The target is aminoglycoside 3'-phosphotransferase from Pseudomonadota.

Target sequence: MNIPNKWREQFPQALIEQQAIGESRADVFRLRQSGSADLFLKAEPVEEQGELADEIKRLRWLQQVNLPAPVVLDALTDNHHHWLLMTAVPGRDLASATTLSAAQTIDILATALLRLHQVPIAQCPFDHALKSRIARAQQHVSAGLVDETDFDDERLGRSAEDVLAELMSTQPNTYDPVVAHGDACLPNFMAQDGRFSGFIDCGRLGVSDRYQDLALAARSIERNLGLEWVKPFFERYGVEPDEQRVRFYCLLDEFF

Starting minibinder: MSAATPVAMREAIYETIQALEDRVYAAQDEILDNPDDQEIVAYNRGKIAELQAMILELEKMLK

Structure prediction before any mutation:
């Protein structure tokens, strides 16, 4: 893959290596230079739905409100790709930071989510109203964009149409709006020296119910740390678990 | 709990990925420190490619 000429000229001696982790919709590259901090590049084909453009907007907003995340250094589009150049968040993600205890991990995650969820929603220009999210899920089903082989284990073997019917019939009556990360799993939160160092993969950030984040966090905690750590996470965050909303937002996630 | 991978196994896989990533980083350091040495560059690029293939296989186990 050829990086843009602008950056080839700006970083003529850089070692640029594709990263094995995080290859979903965008290719991710680490840019290394002697004597300089590492940078990251993302590349997304122009034919794809524009998740990278959404990420750029969210990263710029996070910088504006002084929340820790990658800083956008440059962005451009050529004939084949959308490109993002950004700073690296120091440390390791919470899923791979094996020097942390489970207790430290849930404390960092809950604290980071509380910090984000306390930002006044009026300051956030990104709205993920539940009605719009459900409409987008319906569109993905109709367009054949839902990968049924990637469903969580409890839903494997079900059709996207069947799962959508369950989604529609279990819609919660409660709405507690916050600025949500939108994909609040352990790999998307960074820590250095036992402390939260920043959010990553922020393309789905927007105002939604707090369980948009709490459901995915709980699922990620169960998967990586074990079920016994889910209740301590909810206690640290400061709410009693709402099992209906946990299930609903995990269902919603299957469509994206 | 993942139906495919117990928590203890997930931790061991992440530790292995970290060790492989550290070796990738070290191999990149060799290239950055010796950019004009064709043998060092070629050796370390081959090493990086193999390490990254191993990381990809381990990541499939994490789902």
């Amino acid at each position: 893959m050829n990086i843009p000429n602008k950056w080839r000229e700006q970083f003529p001696q850089a070692l640029i290596e594709q990263q094995a982790i995080g290859e979903s919709r965008a290719d991710v590259f680490r840019l290394r230079q002697s004597g300089s901090a590492d940078l990251f590049l993302k590349a997304e084909p122009v034919e794809e739905q524009g998740e990278l453009a959404d990420e750029i907007k969210r990263l710029r907003w996070l910088q504006q409100v002084n929340l820790p995340a990658p800083v956008v250094l440059d962005a451009l589009t050529d004939n084949h790709h959308h490109w993002l150049l950004m700073t690296a968040v120091p440390g390791r993600d919470l899923a791979s930071a094996t020097t942390l205890s489970a207790a430290q991990t849930i404390d960092i995650l809950a604290t980071a989510l509380l910090r984000l969820h306390q930002v006044p929603i009026a300051q956030c220009p990104f709205d993920h109203a539940l009605k719009s999210r459900i409409a987008r899920a319906q569109q993905h089903v109709s367009a054949g964009l839902v990968d049924e082989t990637d469903f969580d284990d409890e839903r494997l073997g079900r059709s996207a149409e069947d799962v959508l019917a369950e989604l529609m019939s279990t819609q919660p009556n409660t709405y507690d709006p916050v600025v949500a990360h939108g994909d609040a799993c352990l790999p998307n939160f960074m820590a250095q020296d036992g402390r939260f160092s920043g959010f990553i993969d922020c393309g789905r950030l927007g105002v939604s119910d707090r369980y948009q984040d709490l459901a995915l966090a709980a699922r990620s905690i169960e998967r990586n740390l074990g079920l016994e750590w889910v209740k301590p996470f909810f206690e640290r965050y400061g709410v009693e678990p709402d099992e209906q909303r946990v299930r609903f937002y995990c269902l919603l996630d299957e469509f994206f | 709990m993942s139906a495919a991978t117990p928590v203890a196994m997930r931790e061991a896989i992440y530790e292995t990925i970290q060790a492989l990533e550290d070796r990738v980083y070290a191999a990149q350091d060799e290239i950055l420190d010796n950019p004009d040495d064709q043998e060092i560059v070629a050796y370390n690029r081959g090493k990086i490619a193999e390490l990254q293939a191993m990381i990809l296989e381990l990541e499939k186990m994490l789902k």

Every structure and every effect on binding described here is a computational prediction, not a measurement.

Does changing the binder's Val7 to Arg improve the fit? Val7, early in the first helix, rests against the target's Asn224 and Leu225. No, predicted binding is essentially unchanged. Arginine keeps the Leu225 contact and trades Asn224 for the target's Ala102, apparently an even exchange, so Val7 stays.

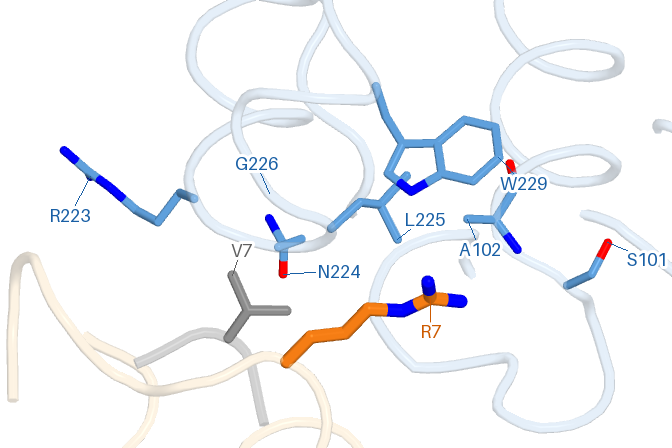
Val7 to Arg, with the old side chain in gray, the new one in orange, and target residues including Ala102, Asn224 and Leu225 in blue. The close-ups each come from a single predicted structure, whose polar contacts are dashed; some don't hold up in repeat predictions, and the text doesn't count them.

Is a binder with Glu15 to Tyr and Glu59 to Ile predicted to bind better or worse? Glu15, in the first helix, lies against the target's Thr98, while Glu59, in the second, grazes its Ala20. Neither: the prediction is about the same. Tyr15 still meets Thr98 and Ile59 settles onto Ala20, but the closer contact brings the pair no net gain, and neither is kept.

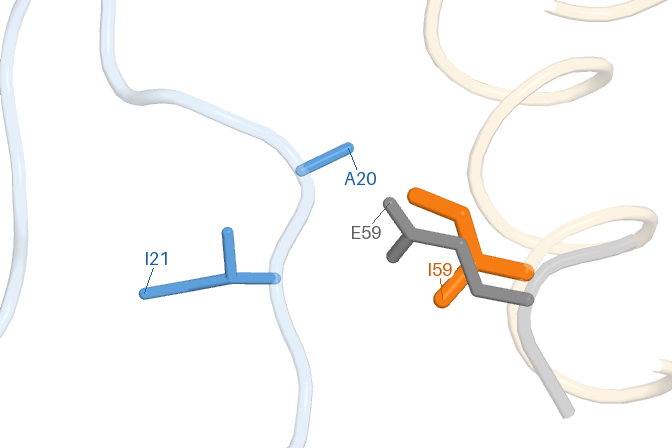
Glu59 to Ile, beside the target's Ala20 and Ile21.

Is pairing Ala4 to Lys with Arg10 to Asn an improvement or a regression? In the binder's first helix, Ala4 just brushes the target's Asp153. Arg10 lies against the target's Arg223 and Asn224, hydrogen bonding to Asn224 and to the Arg223 backbone. A predicted regression, and both substitutions are dropped. The variant cannot be placed reliably on the target. Asparagine removes a close approach of positive charges but may lack arginine's reach, though Lys4 could also be responsible.

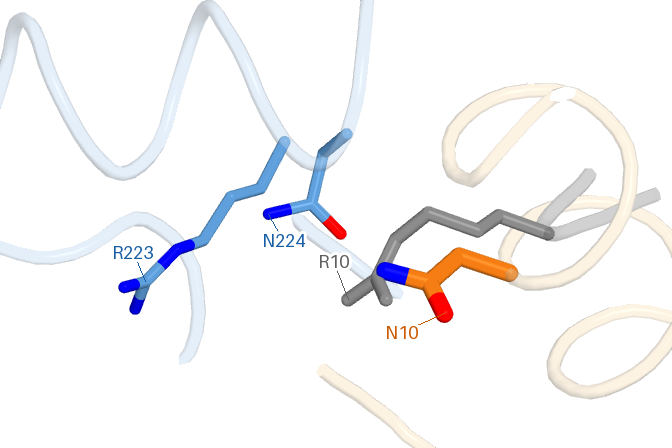
Arg10 to Asn, with the target's Arg223 and Asn224.

How do Ile17 to Tyr and Ile31 to Met change modelled binding? Both sit in the binder's first helix, where Ile17 has no lasting target contact and Ile31 skims the target's Leu15. They erode predicted binding, so both isoleucines stay. The binder's position becomes uncertain, and the contacts do not explain why.

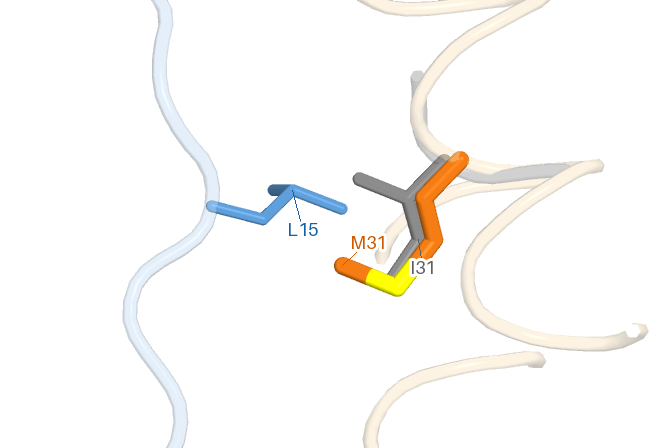
Ile31 to Met, next to the target's Leu15.

Is a binder with Ser2 to Asp and Gln18 to Phe expected to bind worse? Ser2, in the opening loop, hardly reaches the target's Asp153. Gln18, midway along the first helix, leans on the target's Arg92 and hydrogen bonds to its Thr98. Yes, it is predicted to bind far worse and is set aside. No dependable bound arrangement emerges. A bulky ring unable to replace glutamine's hydrogen bond may suit this polar patch poorly, but the round does not separate the two substitutions.

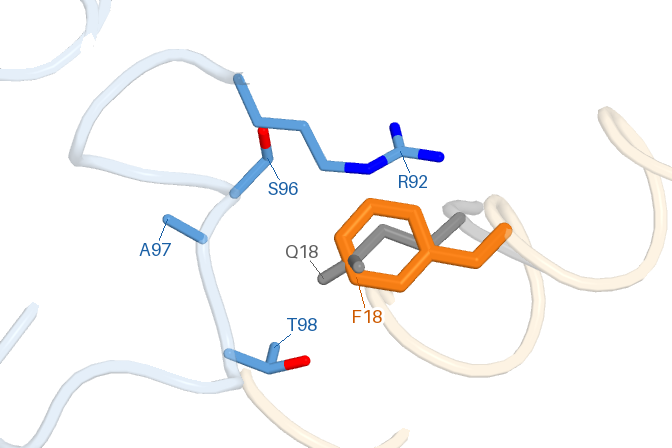
Gln18 to Phe, among the target's Arg92, Ser96, Ala97 and Thr98.

Is Gln18 to Asn likely to harm computed binding? This shortens the binder side chain that spans the target's Arg92 and Thr98. No, the predicted benefit is large, and this becomes the best design so far. Asn18 gives up the bond to Thr98, stays against Arg92, and now hydrogen bonds to both Arg92 and the backbone of the target's Ser96. The same amide group, one carbon closer to the helix, seems better placed to meet these partners.

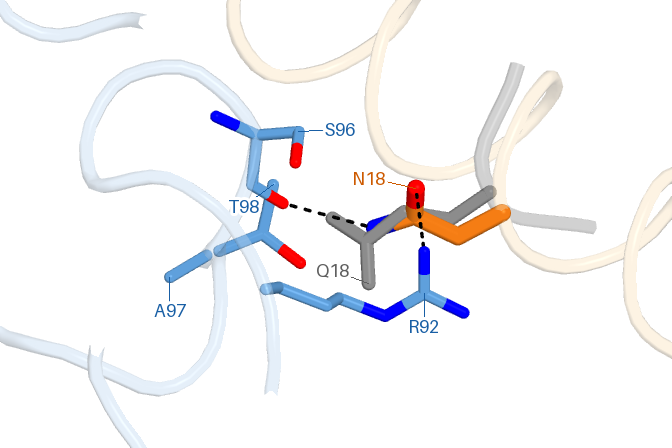
Gln18 to Asn, among the target's Arg92, Ser96, Ala97 and Thr98.

Does Tyr14 to Leu make the surfaces more complementary? This tyrosine in the binder's first helix covers the target's Ala95 and Ser96. No, computed binding worsens sharply, and Tyr14 stays. Leucine reaches only Ser96. Elsewhere, the binder's Val7, Arg10 and Arg45 lose interactions with the target's Asn224, Arg223 and Glu17, respectively. New hydrogen bonds, from binder Asn18 to target Thr98 and from binder Gln28 and Gln52 to target Glu17, do not compensate. Such scattered changes suggest that the broad ring helps seat the whole binder.

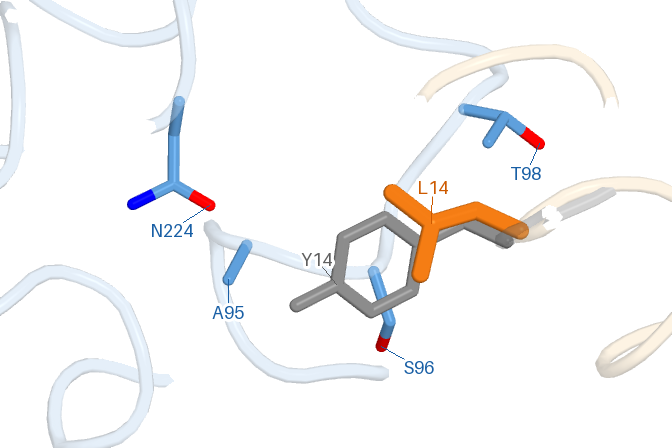
Tyr14 to Leu, with the target's Ala95, Ser96, Thr98 and Asn224.

Is the Tyr25 to Asp variant expected to bind better or worse than the best design so far? Farther along the binder's first helix, Tyr25 lies against the target's Arg30 and Arg32, with a backbone hydrogen bond to the latter. Worse: predicted binding drops, and the tyrosine is retained. Asp25 keeps the backbone bond and forms a salt bridge with Arg30, but loses the packing. Arginines offer flat surfaces as well as charge, and covering them is probably worth more here than a charge pair.

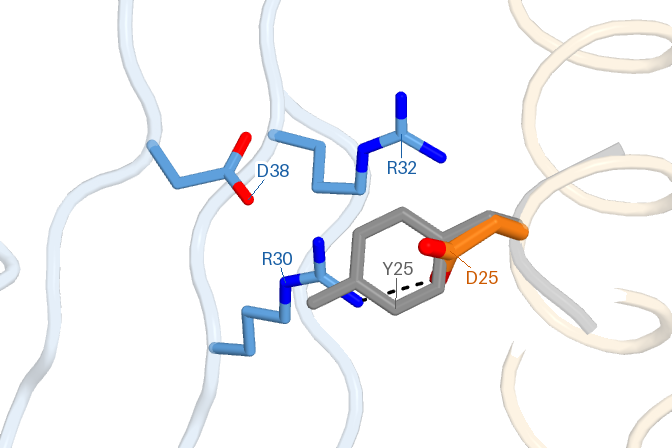
Tyr25 to Asp, with the target's Arg30, Arg32 and Asp38.

Are Glu15 to Leu and Arg45 to Val a step forward or back? The binder's Glu15 touches the target's Thr98, and Arg45 reaches from the second helix to form a salt bridge with the target's Glu17. A large step back in the prediction, so neither is carried forward. The variant has no clear placement on the target. Valine cannot make the salt bridge, a plausible cost, although Leu15 may contribute.

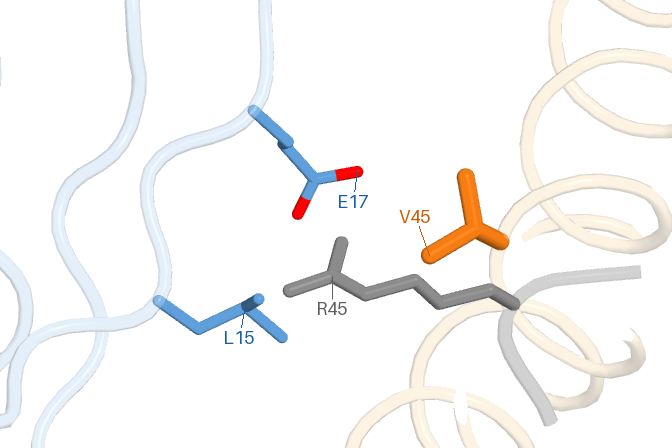
Arg45 to Val, near the target's Leu15 and Glu17.

What does Gln28 to Leu do to modelled binding? Late in the binder's first helix, Gln28 nestles against Leu15 and Arg32 on the target's strands and hydrogen bonds to Arg32. It severely erodes predicted binding, and Gln28 stays. Leucine preserves the packing and also touches the target's Glu17, but the hydrogen bond disappears, as does the backbone bond from binder Tyr25 to Arg32. That arginine appears to need polar partners as well as a surface to lie on.

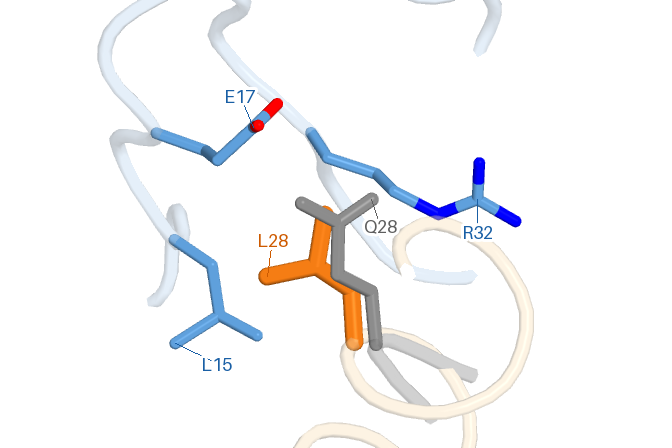
Gln28 to Leu, with the target's Leu15, Glu17 and Arg32.

Is Glu59 to Tyr expected to weaken binding? The binder's glutamate makes only glancing contact with the target's Ala20. No, binding is predicted to improve, and Tyr59 joins Asn18 in the best design so far. The tyrosine also only grazes Ala20 in this round, so the contacts leave the gain unexplained. Removing the charge may not be enough, since isoleucine here brought no benefit, albeit alongside another substitution.

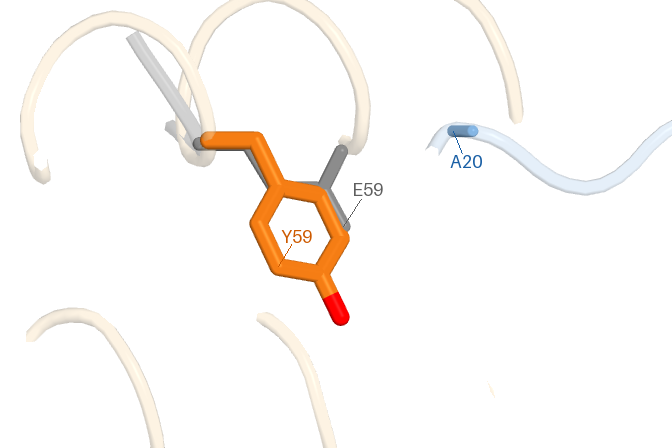
Glu59 to Tyr, beside the target's Ala20.

Is Asn18 to Tyr likely to be harmful? The binder's asparagine hydrogen bonds to the target's Arg92 and Ser96 backbone. Yes, the expected harm is large, and Asn18 remains. Tyrosine still leans on Arg92 but makes neither bond, and the binder's Asp22 loses its salt bridge to that arginine. Like the phenylalanine round, this suggests that a large ring disrupts a closely fitted polar network.

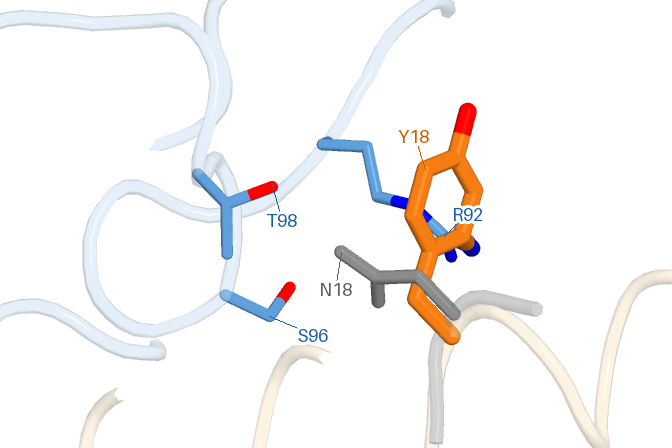
Asn18 to Tyr, with the target's Arg92, Ser96 and Thr98.

Do Arg45 to Leu and Leu62 to Ser improve the fit? In the binder's second helix, Arg45 pairs with the target's Glu17, and Leu62 makes a backbone hydrogen bond to the target's Arg223. No, modelled binding is far worse, and both are discarded. Neither new residue holds a steady target contact, though the binder's Ile48 now meets Glu17. Both rounds that remove Arg45 fare badly, which points toward its salt bridge, but neither tests it alone.

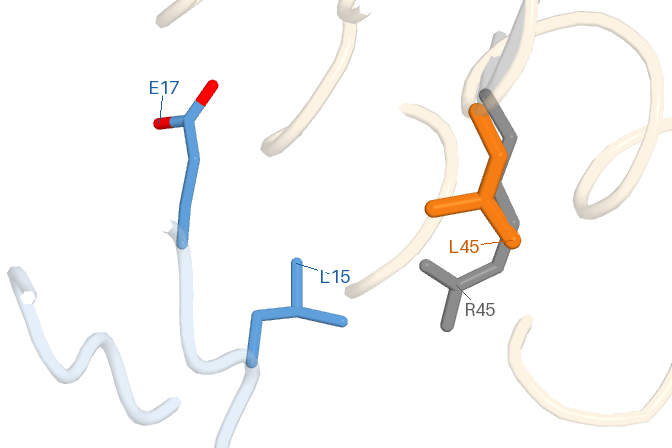
Arg45 to Leu, near the target's Leu15 and Glu17.

Is a binder with Pro6 to Lys and Leu56 to Lys expected to bind better or worse? Pro6, near the start of the binder's first helix, has no persistent target contact, and Leu56, in the second, brushes the target's Ala20. Better: predicted binding improves, and both lysines enter the best design so far. Their contacts are as sparse as before and offer no explanation. An effect on helix shape or overall charge is possible, but neither lysine can be credited alone.

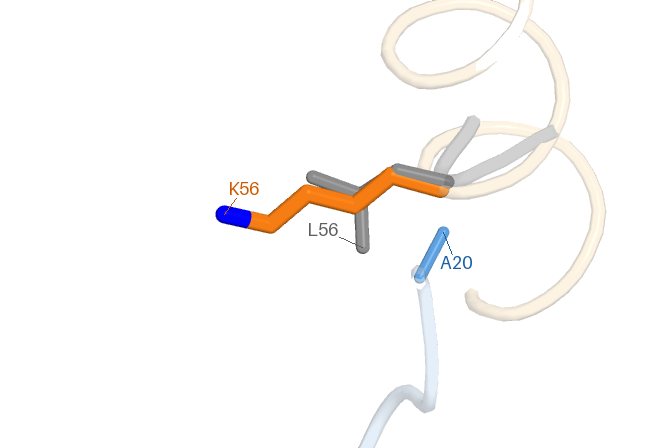
Leu56 to Lys, beside the target's Ala20.

Is Tyr25 to Phe with Lys63 to Arg an improvement or a regression? The binder's Tyr25 now lies against the target's Arg30, Arg32 and Asp38 and hydrogen bonds to Asp38, while its terminal Lys63 touches the target's Glu23. Neither: it is predicted to perform on par and is not adopted. Phe25 keeps the arginine packing and the backbone bond to Arg32. The Asp38 and Glu23 contacts go, along with a hydrogen bond from binder Gln52 to the backbone of target Gln18. Set beside the aspartate result, this suggests that the ring at position 25 matters more than its hydroxyl.

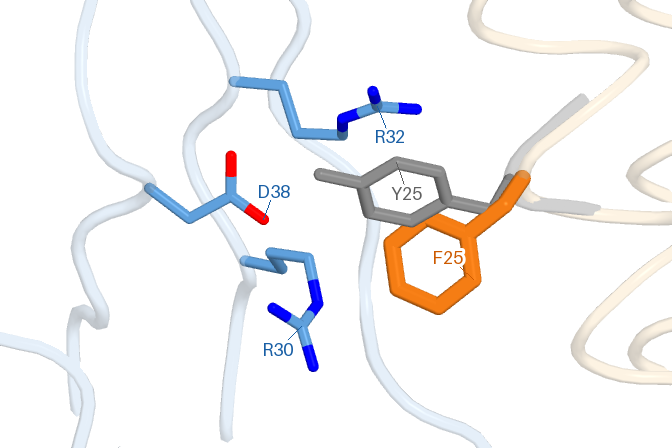
Tyr25 to Phe, with the target's Arg30, Arg32 and Asp38.

How does Glu15 to His affect computed binding? The binder's glutamate rests on the target's Thr98. It leaves predicted binding about as it is, so Glu15 stays. Histidine scarcely reaches Thr98, which suggests that neither close contact nor negative charge matters much here.

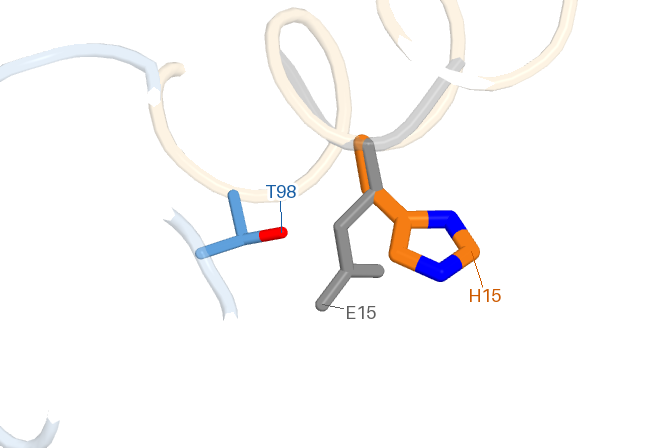
Glu15 to His, next to the target's Thr98.

Is the Asn18 to Asp variant expected to bind worse? The binder's amide links the target's Arg92 and Ser96 backbone through hydrogen bonds. Yes, predicted binding is worse, and Asn18 is kept. Aspartate forms a salt bridge with Arg92 but loses the Ser96 bond. The binder's Val7 and Arg10 also stop packing against target Asn224, while its Lys6 gains a salt bridge with target Asp153. Aspartate matches asparagine in size, so a likely cause is that its charged side chain cannot donate a hydrogen bond.

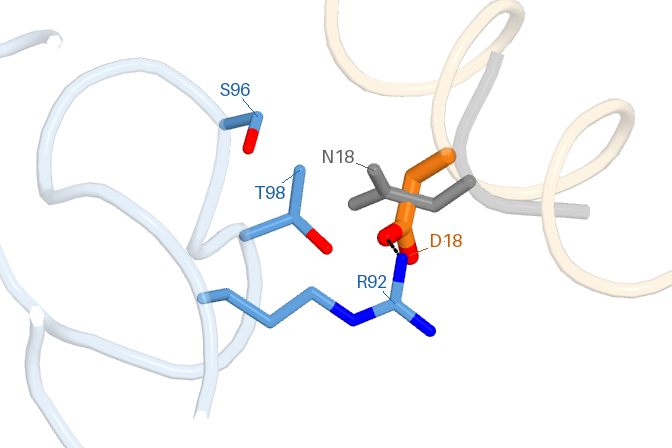
Asn18 to Asp, with the target's Arg92, Ser96 and Thr98.

The best design overall carries Pro6 to Lys, Gln18 to Asn, Leu56 to Lys and Glu59 to Tyr. It is predicted to bind far better than the start, with a confidently modelled interface.

Final sequence: MSAATKVAMREAIYETINALEDRVYAAQDEILDNPDDQEIVAYNRGKIAELQAMIKELYKMLK

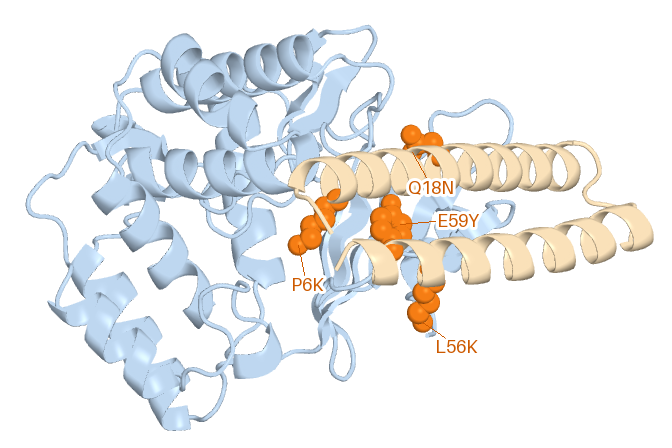
The whole final complex, with the target in pale blue, the binder in pale orange, and side chains that differ from the start as orange spheres.

Against this target, the predictions favor an interface carried mainly by the binder's first helix. Position 18 does best with a short, neutral amide that bonds to the target's Arg92 and Ser96 backbone, with the binder's Glu21 and Asp22 supplying negative charge nearby. Aromatic rings are favored at position 14, over the target's Ala95 and Ser96, and at position 25, against its Arg30 and Arg32. Position 28 favors a polar partner for Arg32, such as glutamine. On the second helix, the predictions prefer Tyr59, which in the final complex lies against the target's Ala20 and Gly22. They also support keeping the binder's Arg10, Arg45, Lys6 and Lys56, though only through paired substitutions, while positions 7 and 15 show some tolerance.

The predictions argue against a bulky ring at binder position 18, leucine at 14 or 28, and aspartate at 18 or 25. Even beside this target's arginines, a new salt bridge does not appear to repay the loss of a well-placed ring or hydrogen bond.